# Reading a nanobody interface on a YokE-like PH domain

The starting design is a 115-residue nanobody that meets its target, a YokE-like PH domain-containing protein from Microbispora, with all three CDR loops and part of its framework.

Target sequence: MPLPSTVRERCRPFLDPDEVLHYLFPAYTQGANFIFAVTDRTITILHCGAFNRDRPKGVYARLPRATRIGPVNTNLDPVFRCNGMGYRVDDQYVSTILAADAEIAGAPVLPPDPEWET

Starting nanobody: EVQLVESGGGLVQAGESLRLSCAASGSSLSFEYMGWYRQPPGKQREGVAAIMPFGGIDYAESVKGRFAISKANAKNTVYLQMNSLRPEDTAVYYCKVTINFVDYWGQGTQVTVSS

In silico complex, binder last:
């Protein structure tokens, strides 16, 4: 399911006031929930704890925007490794990760706001 | 194969304490997640406390300050210390661990708190 606008609002306090949020997607490790916030300047990984997928509690990592998120392995449930940790992501966000990485290489930019209405 | 056995449940009076244990056996080389869940009578299973992969600890709001999760790595055991118990804490308590994106659950242990 796409992340609601309320989730975007809960993420904003963890970003610099003038950062432009381009992509937002949930990911999880073995039992913990995260939100990846891809901005014009950073990839900010927010942790949500064990029991909520949509309420960030703090910044787990803040990476330079040029950091590659993928590749995403889709042989089974989609997984990727980033910043030394493996993450699972829902199928609907694989294209979001590809779009974010394509912007690093100068490929055509996908829309910055992912699928809220689906 | 990982097997989990919960223990320490029982009947207690409101305000008393209980300590639950969850012993893991098998090839438990690296638990990345350990947590406690509970299912109150007639309700959905809900999260209680967890030790997350990066070492952080998370609690449900309803138990924060009263319950404490801990682990003993040498024993492959996770504990839930439950203090100041209330009748609404009555539930079957389950432990869960996650290894390589696979969840393993215990059989559950009954906790009943009488007023």
């Amino acid at each position: 399911m796409p992340l609601p606008s309320t989730v975007r609002e809960r993420c904003r306090p963890f970003l610099d006031p003038d950062e432009v949020l381009h992509y937002l997607f949930p990911a999880y490790t073995q039992g913990a929930n995260f939100i990846f916030a891809v901005t014009d300047r950073t990839i900010t990984i927010l942790h949500c704890g064990a029991f909520n997928r949509d309420r960030p509690k703090g910044v787990y990592a803040r990476l330079p925007r040029a950091t590659r998120i993928g590749p995403v392995n889709t042989n089974l449930d989609p997984v990727f490794r980033c910043n030394g940790m493996g993450y699972r992501v829902d199928d609907q966000y694989v294209s979001t990760i590809l779009a974010a990485d394509a912007e690093i290489a100068g490929a055509p930019v996908l829309p910055p706001d992912p699928e809220w209405e689906t | 194969e990982v097997q989990l056995v919960e223990s320490g449940g029982g009947l207690v009076q409101a305000g008393e304490s209980l300590r639950l244990s969850c012993a893991a056996s098998g090839s438990s080389l690296s638990f990345e997640y350990m947590g406690w869940y509970r299912q109150p009578p007639g309700k959905q299973r809900e999260g209680v406390a967890a030790i997350m992969p990066f070492g952080g600890i998370d609690y449900a709001e309803s138990v924060k300050g009263r319950f404490a999760i801990s682990k003993a790595n040498a024993k492959n055991t996770v504990y839930l210390q439950m203090n100041s118990l209330r009748p609404e804490d009555t539930a079957v308590y389950y432990c869960k661990v996650t290894i390589n994106f696979v969840d393993y659950w215990g059989q559950g242990t009954q906790v009943t708190v009488s007023s």

Residues are numbered sequentially along each chain, not by an antibody scheme. The structures and the effects of mutations are all inferred from computer predictions, not measured.

In CDR1, binder Tyr33 lies on target Gln30, Gly31 and Ala50. In CDR2, Met52 covers target Ala32, Gly49 and Ala50, Phe54 meets target Phe34, His47 and Tyr60, and Asp58 pairs with target Lys57. Binder Tyr37, Ala50 and Asp58 surround target Phe51. In CDR3, Thr98 touches target Gln30, and Phe101 rests on target Tyr87 and Arg88.

All mutations are in the nanobody. Each variant is compared with its parent, the best design so far.

## CDR2 and CDR3 along the target's strands

Pro53 grazes target Thr29, Gln30 and Ala32, while Phe101 rests on target Tyr87 and Arg88. What follows from Pro53 to Ile with Phe101 to Leu?

Result: Computed binding goes down. No reliable pose emerges, so contacts cannot explain the drop.

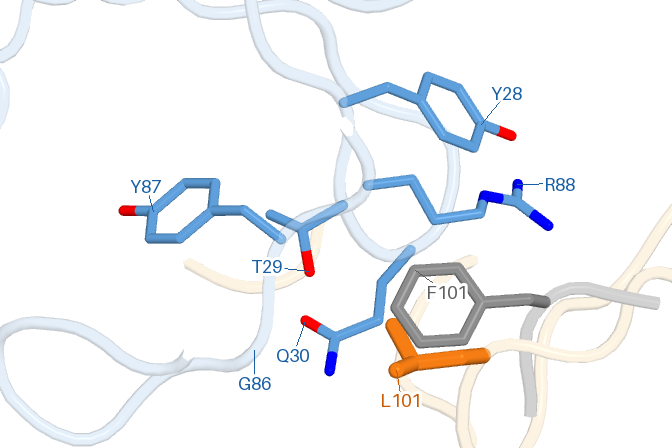
Phe101 to Leu near target Tyr87 and Arg88, with the old side chain gray, the new one orange and target residues blue. Throughout, dashed lines are the polar contacts of just the one model drawn; a bond that most other predictions lack is treated as absent in the text.

Gly55 has no steady partner, and Thr98 touches target Gln30. What do Gly55 to Ile and Thr98 to Glu do?

Result: Computed binding goes up sharply, and this variant becomes the parent. Ile55 packs against target Phe34, His47 and Tyr60. Glu98 lies along target Tyr28 and Gln30, hydrogen-bonding to Tyr28 and the Gly31 backbone, while binder Tyr33 leaves target Ala50. A greasy side chain on aromatic rings and a longer reach to polar partners could both help.

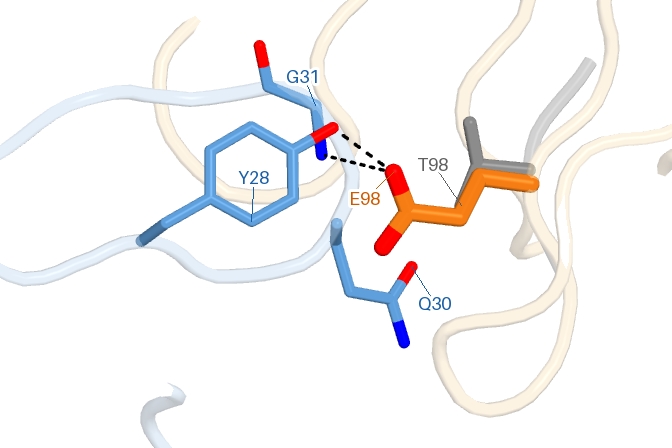
Thr98 to Glu beside target Tyr28, Gln30 and Gly31.

Phe54 now sits on target Met85, and Phe101 adds a backbone hydrogen bond to target Arg88 to its packing. How does Phe54 to Trp with Phe101 to Gln fare?

Result: Computed binding goes down. Trp54 only brushes target Gln30 and Tyr60. Gln101 touches target Gly86 and Arg88 and bonds to the Gly86 backbone, but leaves Tyr87. New salt bridges from binder Glu98 and Asp103 to target Arg88 apparently cannot offset the lost aromatic packing.

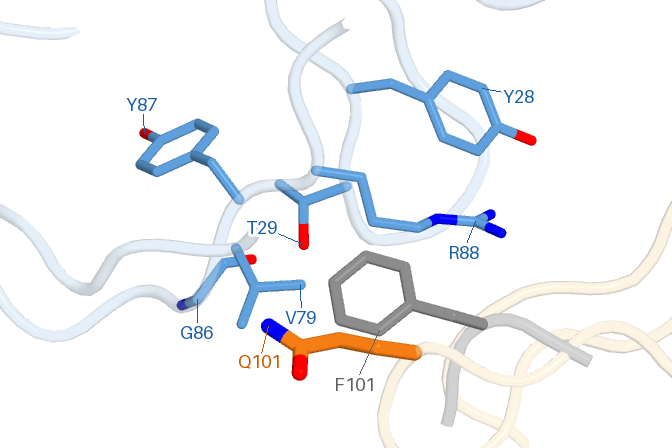
Phe101 to Gln near target Gly86, Tyr87 and Arg88.

Pro53 touches target Gln30, while Asp58 forms a salt bridge with target Lys57 and a hydrogen bond to the target's Ala50 backbone. What about Pro53 to Asp with Asp58 to His?

Result: Computed binding goes down steeply, with no dependable pose. Histidine lacks the negative charge that complements the lysine, a plausible cost, though Asp53 may contribute.

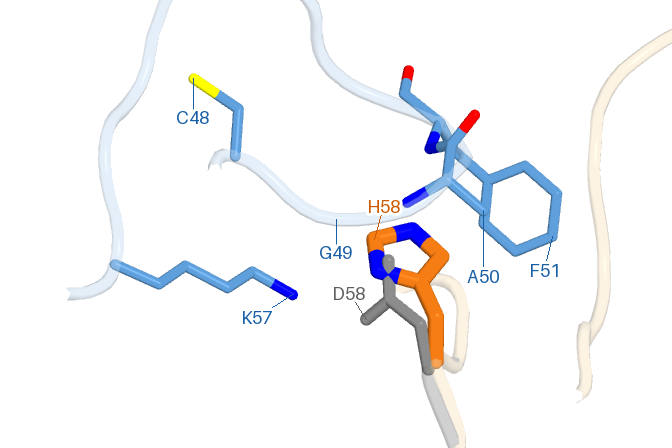
Asp58 to His, overlaid on the parent's pose, near target Ala50, Phe51 and Lys57.

With Pro53 against target Gln30 and Phe101 against target Tyr87 and Arg88, what comes of Pro53 to Ser and Phe101 to Asp?

Result: Computed binding goes down. Neither new residue keeps a steady contact. Aspartate might seem a natural partner for target Arg88, but no salt bridge appears, suggesting that charge cannot replace a ring here.

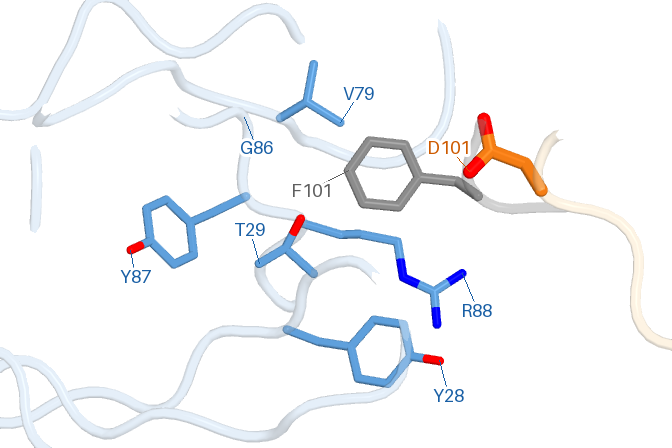
Phe101 to Asp near target Tyr28, Tyr87 and Arg88.

## CDR1 and its neighbouring loops

Binder Phe31 skims target Gln30, and Phe101 lies on target Tyr87 and Arg88. How do Phe31 to Ser and Phe101 to Thr compare?

Result: Here computed binding goes down. Ser31 skims the same glutamine, while Thr101 retains only target Arg88. The shorter side chain at 101 is the likelier cause, although the mutations are not separated.

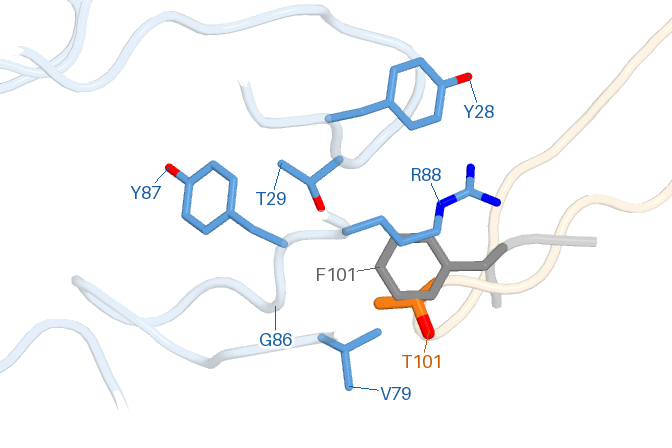
Phe101 to Thr near target Tyr87 and Arg88.

Tyr33 covers target Gln30 and Gly31, and Phe54 touches target Met85. What happens with Tyr33 to Met and Phe54 to Val?

Result: Computed binding goes up, and both mutations are carried forward. Met33 keeps the tyrosine's partners, while Val54 touches target Gln30, Phe34 and Met85. Binder Ile55 gains target Ala32 and Gly49, and binder Met52 trades target Gly49 for Gly31. Less bulk may let CDR2 settle more closely.

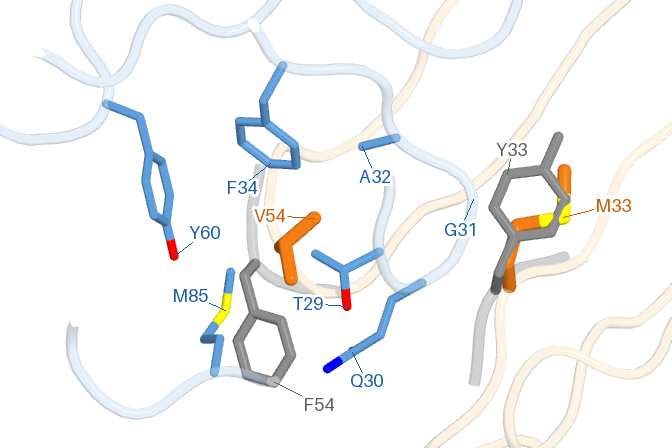
Phe54 to Val and Tyr33 to Met near target Gln30, Gly31, Phe34 and Met85.

## The target's Phe51 loop and aromatic patches

Tyr59 lightly touches target Phe51, and Phe101 now spans target Tyr28, Val79, Tyr87 and Arg88. What is the effect of Tyr59 to Arg with Phe101 to Leu?

Result: Computed binding goes down. Leu101 holds no steady contact, and Arg59 brushes the like-charged target Lys57. Either could be costly, even though binder Asp58 gains packing on target Gly49 and Phe51.

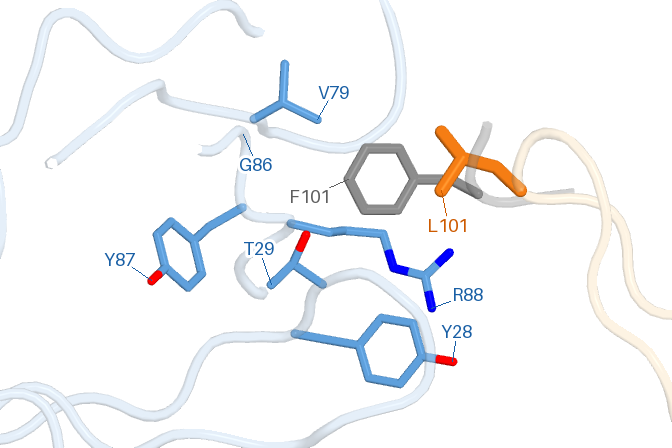
Phe101 to Leu near target Tyr28, Val79, Tyr87 and Arg88.

Pro53 grazes target Gln30, and Asp58 bonds to target Lys57 and the target's Ala50 backbone. Where do Pro53 to Val and Asp58 to Lys lead?

Result: Computed binding goes down a long way, and the pose is uncertain. Putting a positive charge where the target's lysine had an acidic partner probably brings repulsion, though Val53 cannot be excluded.

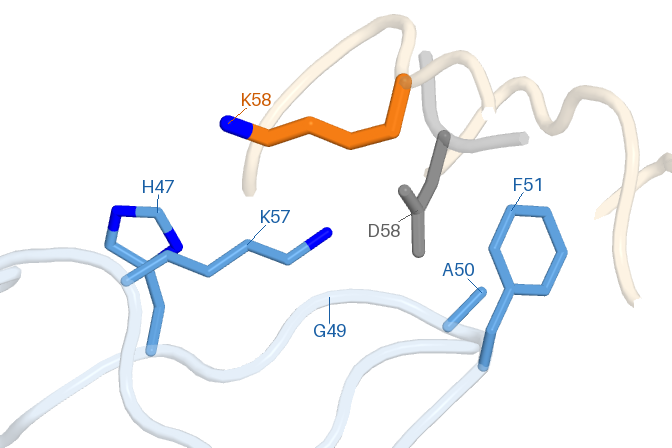
Asp58 to Lys near target Ala50, Phe51 and Lys57.

Asp58 holds target Lys57 and the target's Ala50 backbone, and Tyr59 skims target Phe51. What do Asp58 to Gly and Tyr59 to His bring?

Result: Computed binding goes down. Gly58 merely brushes target Phe51, His59 has no steady partner, and binder Lys64 sits close to target Lys57. Losing both polar bonds while bringing like charges together is a likely explanation.

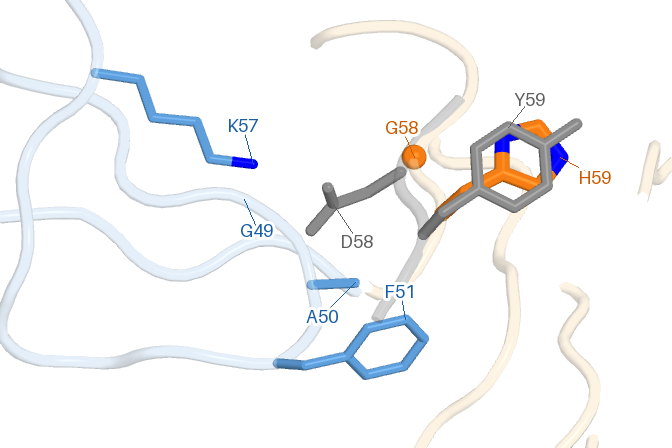
Asp58 to Gly and Tyr59 to His near target Phe51 and Lys57.

Met52 lies across target Gly31, Ala32 and Ala50, while Ile55 contacts target Ala32, Phe34, His47, Gly49 and Tyr60. How does Met52 to Tyr with Ile55 to Tyr turn out?

Result: Computed binding goes down heavily. Without a trustworthy pose the reason is tentative, but two large rings may not fit this closely packed area.

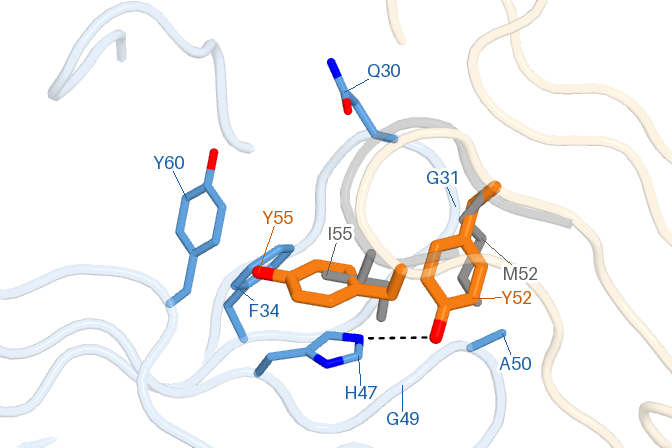
Ile55 to Tyr and Met52 to Tyr near target Gly31, Phe34, His47 and Tyr60.

Ile55 sits among target Ala32, Phe34, His47, Gly49 and Tyr60, and Phe101 among target Tyr28, Val79, Tyr87 and Arg88. What about Ile55 to Thr and Phe101 to Ser?

Result: Again computed binding goes down. Thr55 keeps only target Phe34, which binder Val54 loses, and Ser101 just reaches target Arg88. Small polar side chains seem to leave both patches poorly covered.

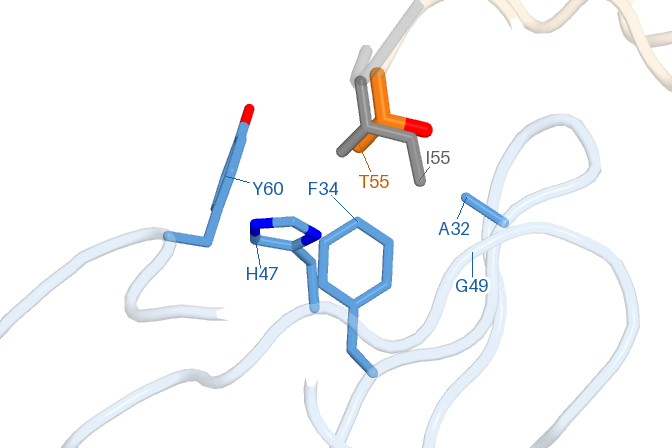
Ile55 to Thr near target Ala32, Phe34, His47, Gly49 and Tyr60.

Binder Ala50 rests on target Phe51, and Phe101 on target Tyr28, Val79, Tyr87 and Arg88. What follows from Ala50 to Thr with Phe101 to Leu?

Result: Computed binding goes down markedly. Thr50 touches target Ala50 and Phe51. Leu101 meets target Val79, Gly86 and Arg88, with a backbone bond to the arginine, but misses both tyrosines. Binder Ile55 loses target Phe34 and Tyr60, and binder Glu98 swaps its bond to target Tyr28 for one to the Gln30 backbone. The added bulk at 50 may shift the whole interface.

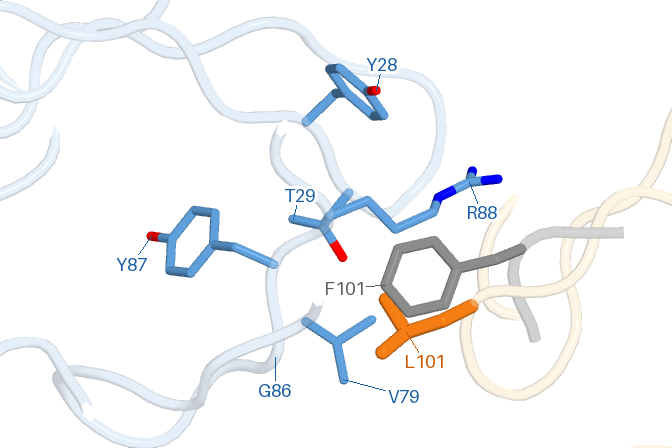
Phe101 to Leu near target Val79, Gly86, Tyr87 and Arg88.

## The rim and core of the interface

Ser30 has no steady target contact, and Pro53 grazes target Gln30. What do Ser30 to Pro and Pro53 to Thr do?

Result: Computed binding goes up, making this the new parent. Pro30 has no steady partner either, Thr53 still grazes the glutamine, and binder Asp58 gains packing on target Gly49. These contacts explain little; moving a proline between loops may alter their shapes or flexibility.

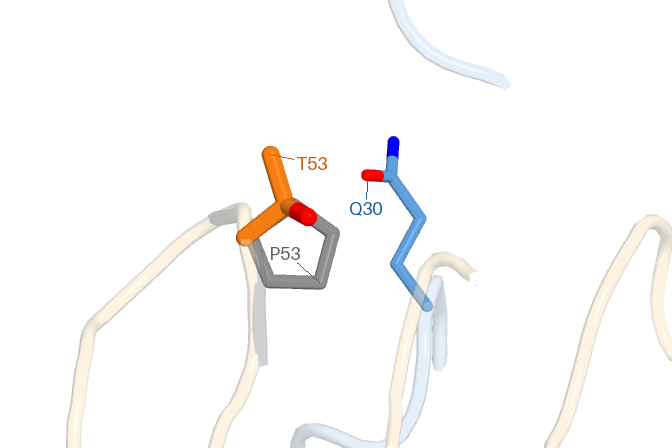
Pro53 to Thr beside target Gln30.

Asp58 engages target Gly49, Ala50 and Lys57, while Phe101 lies on target Tyr28, Tyr87 and Arg88. How do Asp58 to Glu and Phe101 to Ile fare?

Result: Computed binding goes down sharply. Glu58 preserves the hydrogen bond and salt bridge and adds target Phe51, but Ile101 keeps only target Arg88. Lost packing on the tyrosines is the more visible cause, though the longer acid may also fit less well.

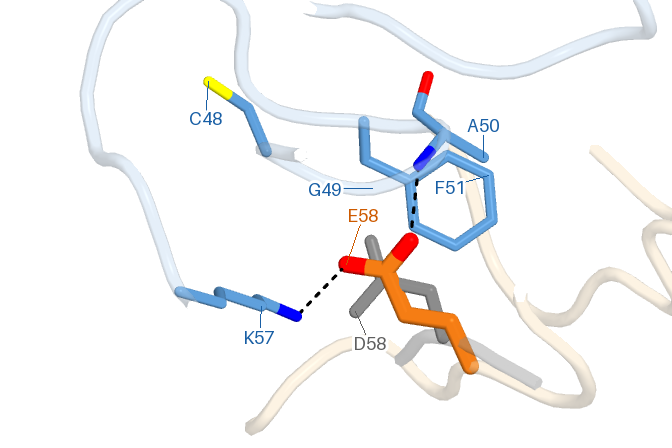
Asp58 to Glu near target Gly49, Ala50, Phe51 and Lys57.

Binder Ala50 touches target Phe51, and Phe101 touches target Tyr28, Tyr87 and Arg88. What comes of Ala50 to Gly with Phe101 to Ile?

Result: By a wide margin, computed binding goes down. Gly50 hardly reaches target Phe51. Ile101 meets target Gly86 and Arg88, with a backbone bond to the arginine, but neither tyrosine. Binder Met52 loses target Ala32, and binder Ile55 loses target Tyr60. New hydrogen bonds from binder Lys96 to target Tyr28 and binder Glu98 to the target's Gly31 backbone apparently cannot replace that packing.

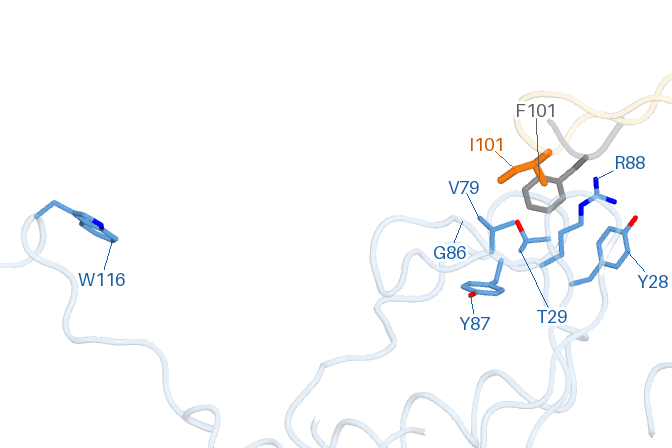
Phe101 to Ile near target Tyr28, Gly86, Tyr87 and Arg88.

## What this target wants

The best design carries Ser30 to Pro, Tyr33 to Met, Pro53 to Thr, Phe54 to Val, Gly55 to Ile and Thr98 to Glu. Its computed binding is far above the start's, and its interface is predicted with confidence.

Final nanobody: EVQLVESGGGLVQAGESLRLSCAASGSSLPFEMMGWYRQPPGKQREGVAAIMTVIGIDYAESVKGRFAISKANAKNTVYLQMNSLRPEDTAVYYCKVEINFVDYWGQGTQVTVSS

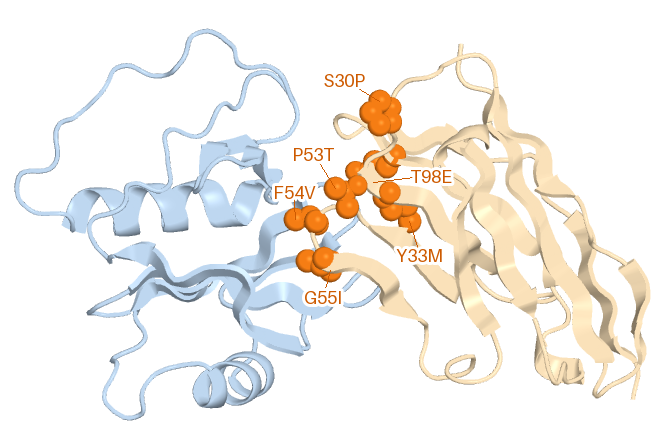
The whole final complex, with the target pale blue, the binder pale orange and side chains that differ from the start as orange spheres.

Because mutations come in pairs, advice on any single position is an inference. The predictions favor medium-sized nonpolar side chains in CDR2: Ile55 against target Phe34, His47 and Tyr60, Val54 reaching target Met85, and Met52 over target Gly31, Ala32 and Ala50. They favor Met33 on target Gly31, and a small Ala50 alongside Tyr37 at target Phe51.

The favored polar anchors are binder Asp58, facing target Lys57 and the Ala50 backbone, and binder Glu98, bonding to target Tyr28. At 101 the predictions prefer phenylalanine's ring against target Tyr28, Tyr87 and Arg88: every variant replacing it has lower computed binding.

They argue against aliphatic or polar replacements at 101, positive charge or a missing acid near target Lys57, large rings at 52, 54 and 55, a small polar residue at 55, and glycine or threonine at binder position 50.